Mutating a nanobody against a YlbF family regulator

The target is a YlbF family regulator from Roseburia.

Target sequence: MSVVEDKVTELVNAIQDTNEYKRYQEAKNKLHANPELEQIVFAFRQKNYQIQNSKNVDLFWEVDQLERENIDIRKNPVAEEFMTAELAFCRLLQKINFRLVGGLNFEVGFVNER

Starting nanobody, numbered sequentially along the chain: EVQLVESGGGLVQPGGSLTLSCAASGSTFGLYFMAWYRQAPGKKRELVAGITRDGSPGYMDSVKGRFTISRDNAKNSVYLQMNSLRAEDTAVYYCAADSLPSSVLVAEIEYWGQGTLVTVSS

The two are predicted to dock like this:
């Protein structure tokens, strides 16, 4: 087993010990137990991410609608907690990704833009 | 940690122009989506313009054609050129930064500046 594989395992274990990971897993399990709500939350997430993938940012006119939907969805405490916990965990993972990509000087940048 | 400091706000006549600046601290400015939001008295904070890491700008319809967003990664700065200003542009303008390429929602923005007041009045 390579040193790299050992260090990746250690990193995964460290991530699993964070408050962000534990909060996300708990919130995800509660959302999964409510499939109708889960579908609503995931459909909203897909729309929200489409704005980010637009090269022309032509979808900015939809932002006011997304803001209203966000407020409505978050009235449900299970959805609110999941969306908050997911964002916090995504920020942790992005910090790790910045360290990895930045430390390797990977010139094509595809890892950061997906 | 990123700290954002806006400047360039002030009192201007209708039809006038202003340039807002936002200086960012931190070594990773080039990895951030940057945006300008504004909040008029009694209104919710709303997106005005955004600019991706590679410099692709986007605008809300209310400002398209009048405002131009740009960034200078060497100076860790983002700018908002505001032309043909109208009374409805009166607001506190906020610089925003987010390292995730996923959201422009106010509740999900990672970093905010303190704001700079723009008043458009005759």
């Amino acid at each position: 087993m390579s040193v790299v594989e050992d260090k990746v395992t250690e990193l995964v274990n460290a991530i699993q010990d964070t408050n962000e990971y534990k909060r996300y897993q708990e919130a995800k399990n509660k959302l999964h137990a409510n499939p109708e709500l889960e579908q609503i939350v995931f459909a909203f997430r897909q729309k929200n991410y489409q704005i980010q993938n637009s090269k022309n940012v032509d979808l900015f006119w939809e932002v006011d609608q997304l803001e209203r939907e966000n407020i409505d969805i978050r009235k449900n405490p299970v959805a609110e907690e999941f969306m908050t916990a997911e964002l916090a965990f995504c920020r942790l993972l992005q910090k790790i990704n910045f360290r990895l990509v930045g430390g390797l000087n990977f010139e094509v940048g595809f890892v950061n833009e997906r | 940690e990123v700290q954002l400091v806006e400047s360039g706000g002030g009192l201007v006549q209708p039809g006038g122009s202003l340039t807002l600046s936002c200086a960012a601290s931190g070594s990773t400015f080039g990895l951030y989506f940057m945006a300008w939001y504004r909040q008029a008295p009694g209104k919710k904070r709303e997106l005005v313009a955004g600019i991706t890491r590679d410099g692709s700008p986007g605008y809300m319809d209310s400002v398209k054609g009048r405002f131009t967003i740009s960034r200078d990664n060497a100076k860790n700065s983002v700018y908002l050129q505001m032309n043909s200003l109208r009374a409805e542009d009166t607001a506190v303008y906020y610089c925003a930064a987010d390292s995730l390429p996923s959201s422009v929602l106010v509740a999900e923005i990672e970093y905010w500046g303190q704001g700079t007041l723009v008043t458009v009045s005759s």

Every structure and every effect on binding described here is predicted by computation, not measured.

1. The starting nanobody is the first baseline, and the first mutation is G58D, in CDR2. The glycine only grazes target V57 and F60. The modelled interface deteriorates sharply, and the mutant is set aside. It cannot be placed reliably on the target, so the contacts of the aspartate are unknown. The site may lack room for a side chain, or may need a backbone shape that glycine adopts most easily.

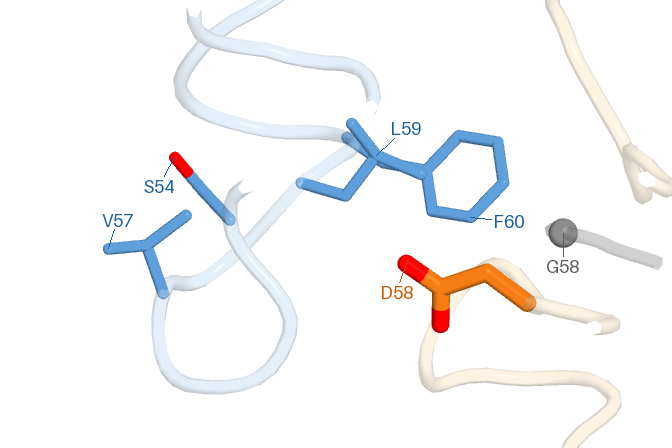
G58D with target S54, V57, L59 and F60; in the close-ups, the old side chain is gray, the new one orange and the target's residues blue. The close-ups each come from a single predicted structure, whose polar contacts are dashed; the text goes by what most predictions agree on, which may be fewer bonds.

2. V106E changes a CDR3 valine whose backbone forms a hydrogen bond with target E67. The mutant is inferior by the score, and the baseline stands. Its position on the target is uncertain, but a new carboxylate near target E67 would plausibly be repelled.

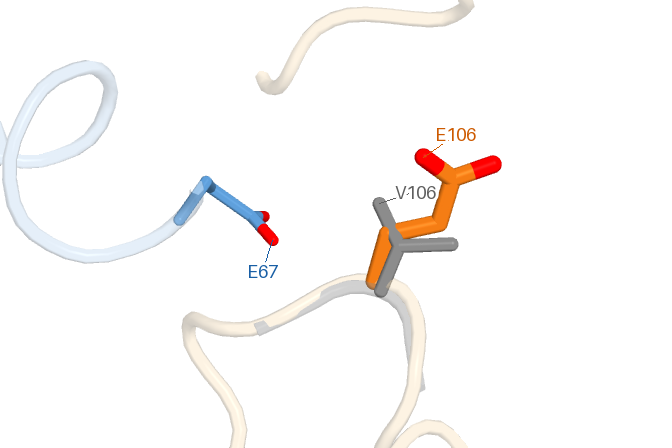
The V106E mutation, shown with target E67.

3. Binder E110, in CDR3, lies against target R91 and forms a salt bridge with it. With E110Y, the modelled interface deteriorates greatly, so the glutamate stays. No dependable pose emerges. Tyrosine can stack against arginine but cannot balance its charge, which suggests that the ion pair is what counts here.

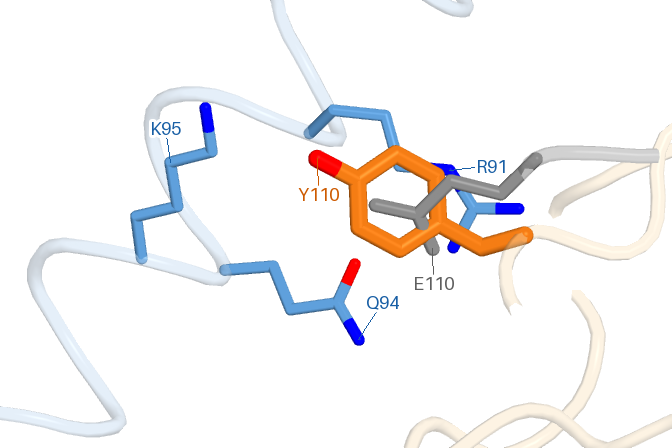
E110Y beside target R91, Q94 and K95.

4. S103G removes a CDR3 side chain that is hydrogen-bonded to target N48, at a position whose backbone bonds to target Q52. By the score, this mutant is inferior, and it is dropped. The backbone bond survives, while the bond to N48 disappears. Elsewhere, binder F33 meets target Q52 and binder E108 gains a salt bridge with target R45. These gains apparently do not make up for the missing hydroxyl or a looser loop.

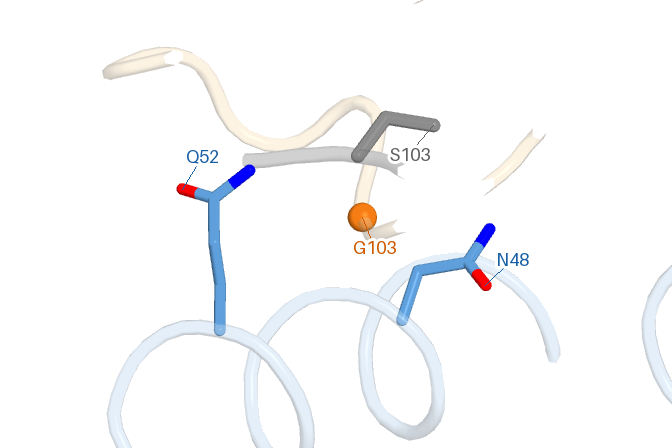
S103G with target N48 and Q52.

5. L105N puts a polar amide in place of a CDR3 leucine nestled among target F44, L66, E67 and N70. The result is far inferior by the score, and leucine is retained. The mutant has no trustworthy placement. Asparagine is probably too short and too polar to cover the nonpolar surface of target F44 and L66.

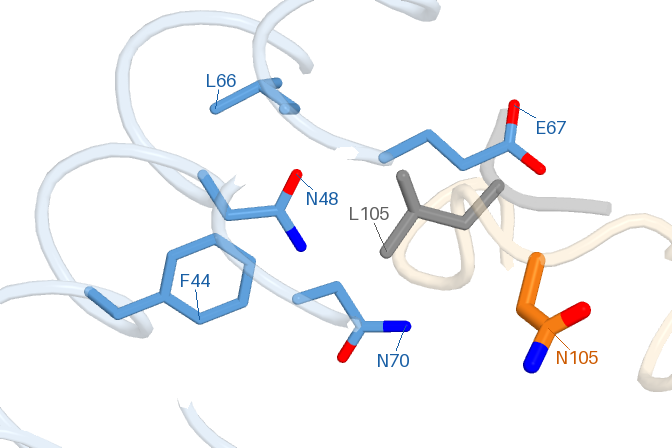
L105N among target F44, N48, L66, E67 and N70.

6. P101Y replaces a CDR3 proline that makes only glancing contact with target Q52. The modelled interface deteriorates severely, leaving the baseline as it is. With the pose unresolved, contacts offer no explanation, although a large aromatic ring may simply not fit at this point in the loop.

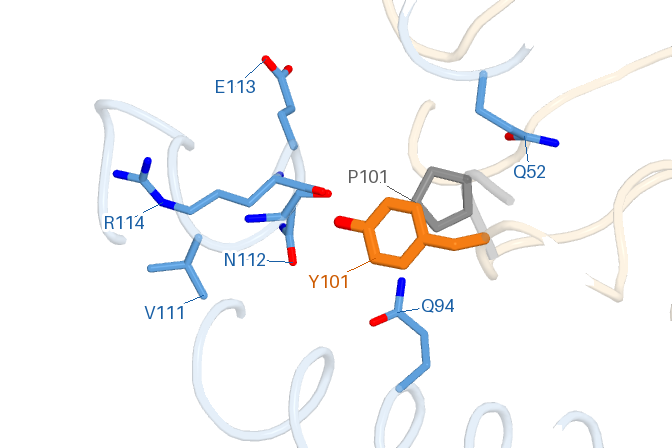
P101Y laid onto the baseline's pose, with target Q52, Q94 and V111 through R114.

7. V104F enlarges a CDR3 residue that rests against target V63. The modelled interface improves, and this mutant becomes the baseline. The phenylalanine reaches target F60 as well as V63, and the nanobody shifts. Binder F33 now touches target L59 and R114, and binder T52 touches target F60, while binder L47, S99 and L105 lose contact with target V63, F98 and L66, respectively. The ring likely covers this hydrophobic patch more fully than valine can, though the new orientation may also contribute.

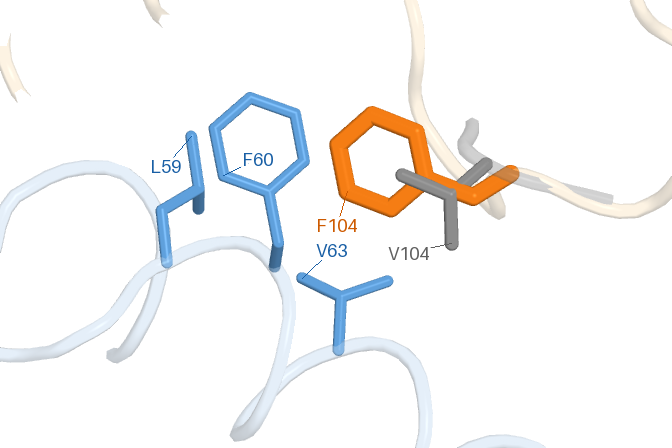
V104F with target L59, F60 and V63, the old binder laid onto the new pose.

8. On the V104F baseline, D54G removes a CDR2 aspartate lying at the fringe of target E113 and R114. The mutant proves far inferior by the score and is discarded. Its pose cannot be established. The aspartate may offer a useful attraction to target R114 or help shape CDR2, and glycine would do neither.

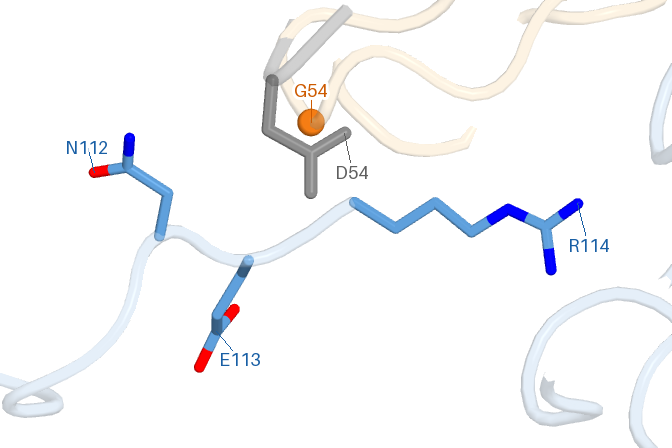
D54G laid onto the baseline's pose, with target N112, E113 and R114.

9. V106A trims a CDR3 valine that, in the present baseline, has no persistent contact with the target. This mutant is superior by the score, so the baseline becomes V104F/V106A. Alanine makes no lasting contact either, and packing is lost between binder D61 and target W61 and between binder L100 and target L87. The contacts do not explain the gain. A small, neutral residue may let the loop settle without the charge that V106E introduces.

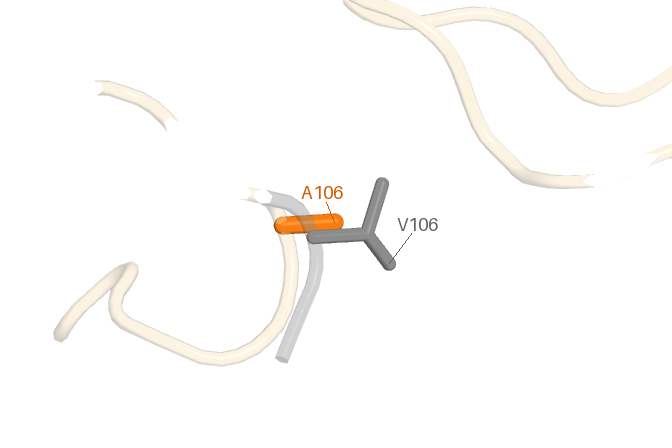
V106A, with no target residue near enough to be drawn.

10. G58H places an imidazole ring on the CDR2 glycine, which now brushes target D58 and F60. The modelled interface deteriorates, and the mutation is not kept. Histidine finds no stable partner, and the nanobody moves. Binder F33 and T52 leave target F60, and binder Y59 loses its backbone hydrogen bond to target D58. In exchange, binder L31 and L105 touch target K95 and L66, respectively, and binder K44 forms a salt bridge with target D64. The added bulk seems to dislodge CDR2.

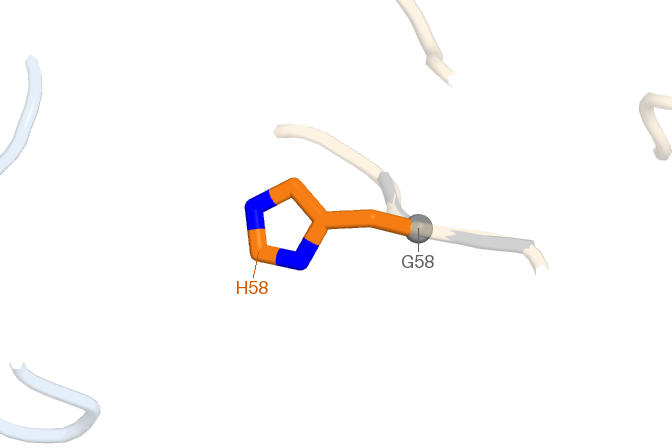
G58H, with the old binder laid onto the new pose and no target residue close enough to draw.

11. Binder G50, also in CDR2, is just within reach of target F60. The mutation G50F makes the design far inferior by the score, and the baseline is unchanged. No reliable arrangement of the complex is found. Although two aromatic rings can pack well together, the new one may occupy space that target F60 needs.

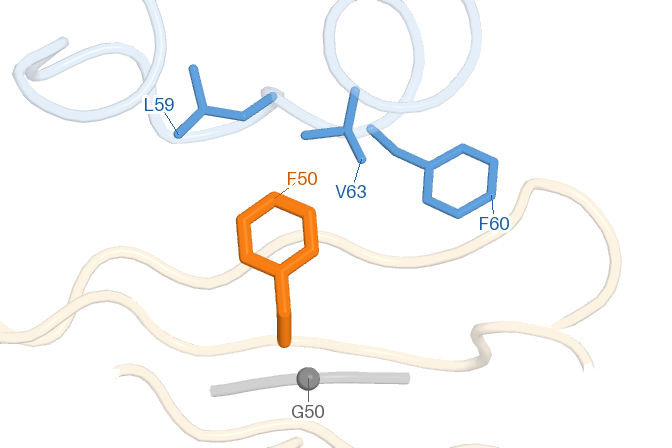
G50F near target L59, F60 and V63.

12. G58Y brings a tyrosine to the CDR2 position that lightly contacts target D58 and F60. Here the modelled interface deteriorates steeply, and glycine remains. The tyrosine has no consistent partner, and the nanobody shifts with the same gains and losses described for G58H. Aspartate, histidine and tyrosine all fall short, which points to a need for glycine's small size or backbone freedom.

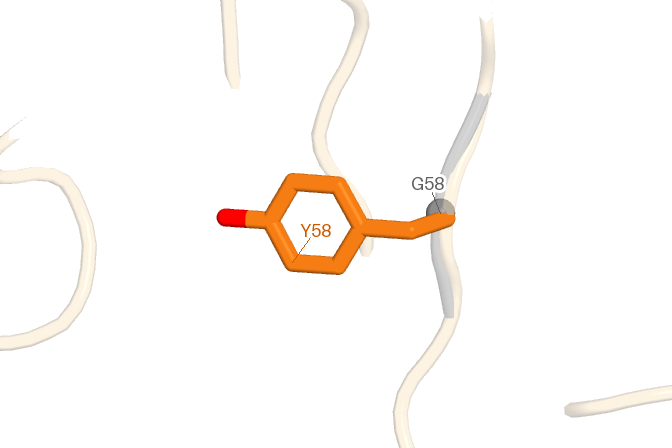
G58Y, with the old binder laid onto the new pose and no target residue within drawing range.

13. D54K reverses the charge of the CDR2 aspartate, which in this baseline leans against target R114. By the score the mutant is greatly inferior, and it is not carried forward. Lysine holds no regular contact, the pose changes, and binder F104 parts from target L59. Repulsion from target R114 is plausible, but the result for D54G suggests that losing the aspartate is costly in itself.

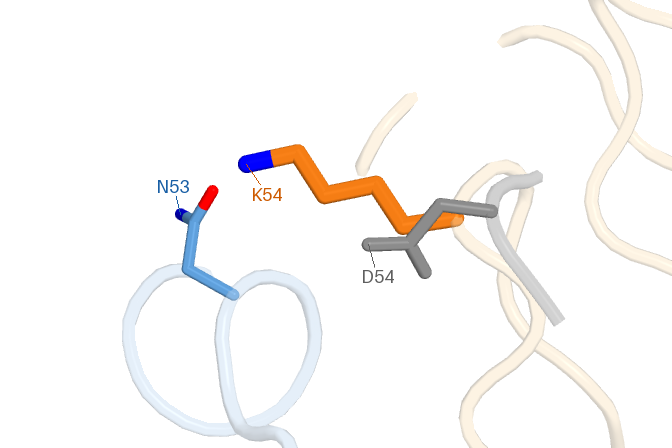
D54K with target N53, the old binder laid onto the new pose.

14. P101G exchanges the rigid CDR3 proline, whose backbone is now hydrogen-bonded to target Q52, for a flexible glycine. The modelled interface improves, and the mutation joins V104F/V106A in the baseline. The bond to Q52 persists. Binder Y32 gains contact with target F98, the backbone of binder S99 bonds to target Q94, and binder S103 goes from touching target E67 to hydrogen-bonding with it, although binder F33 leaves target F60. Glycine probably lets the loop align its polar groups, with none of the bulk of P101Y.

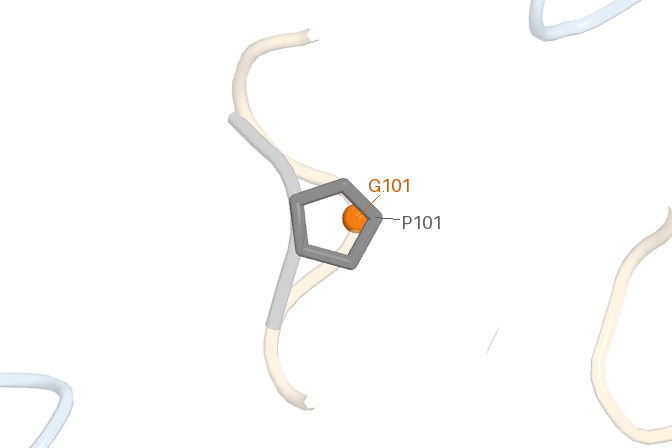
P101G, with no target residue close enough to appear.

15. S103H substitutes a ring for the CDR3 serine that now bonds to target E67. A large deterioration of the modelled interface follows, so serine is kept. The histidine touches target L87 instead, and the nanobody is displaced. Binder Y32, F33 and T52 lose target F98, L59 and F60, respectively, while binder L31 and L105 gain target K95 and N70. Binder K44 also approaches the like charge of target R68. Taken with S103G, this suggests that the site needs a small side chain able to form a hydrogen bond.

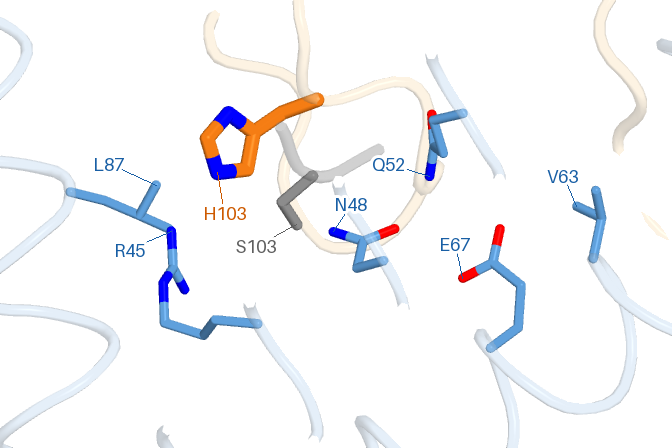
S103H with target R45, N48, Q52, V63, E67 and L87.

16. A107S adds a hydroxyl to a CDR3 alanine that has no sustained contact with the target. The modelled interface is essentially unchanged, and the baseline keeps alanine. Serine also finds no steady partner, although a hydrogen bond appears between the backbones of binder R53 and target R114. So small a change in an unengaged side chain probably matters little.

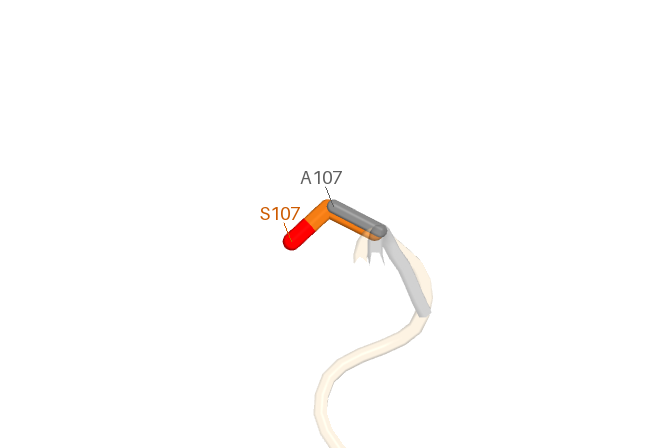
A107S, with no target residue near enough to show.

The best design is P101G/V104F/V106A. It is far superior to the starting nanobody by the score, and its interface is predicted with moderate confidence.

Final sequence: EVQLVESGGGLVQPGGSLTLSCAASGSTFGLYFMAWYRQAPGKKRELVAGITRDGSPGYMDSVKGRFTISRDNAKNSVYLQMNSLRAEDTAVYYCAADSLGSSFLAAEIEYWGQGTLVTVSS

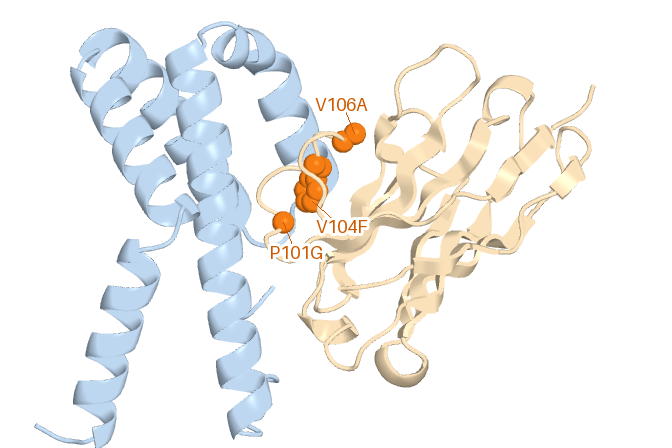
The whole final complex, with the target pale blue, the binder pale orange and the side chains that differ from the start as orange spheres.

The predictions favor a binder that covers the target's hydrophobic patch at L59, F60 and V63. An aromatic residue at binder position 104 reaches all three, supported by binder F33, T52 and M60. A second surface, around target R91, Q94 and F98, is covered by binder L31, Y32, S99 and L100, none of which is varied here. Acidic side chains answer the target's arginines: binder D98 and E110 pair with target R91, binder E108 pairs with target R74, and binder D54 lies against target R114.

Within the binder's CDR3, the predictions favor glycine at 101, a small hydrogen-bonding serine at 103, a hydrophobic leucine at 105 and a small, neutral alanine at 106. They disfavor rings at 101 and 103, a polar amide at 105, a negative charge at 106, and loss of the acid at 110 or at 54 in CDR2. They also favor keeping binder G50 and G58, which make little contact themselves but appear to leave the room that CDR2 needs to sit close to target F60.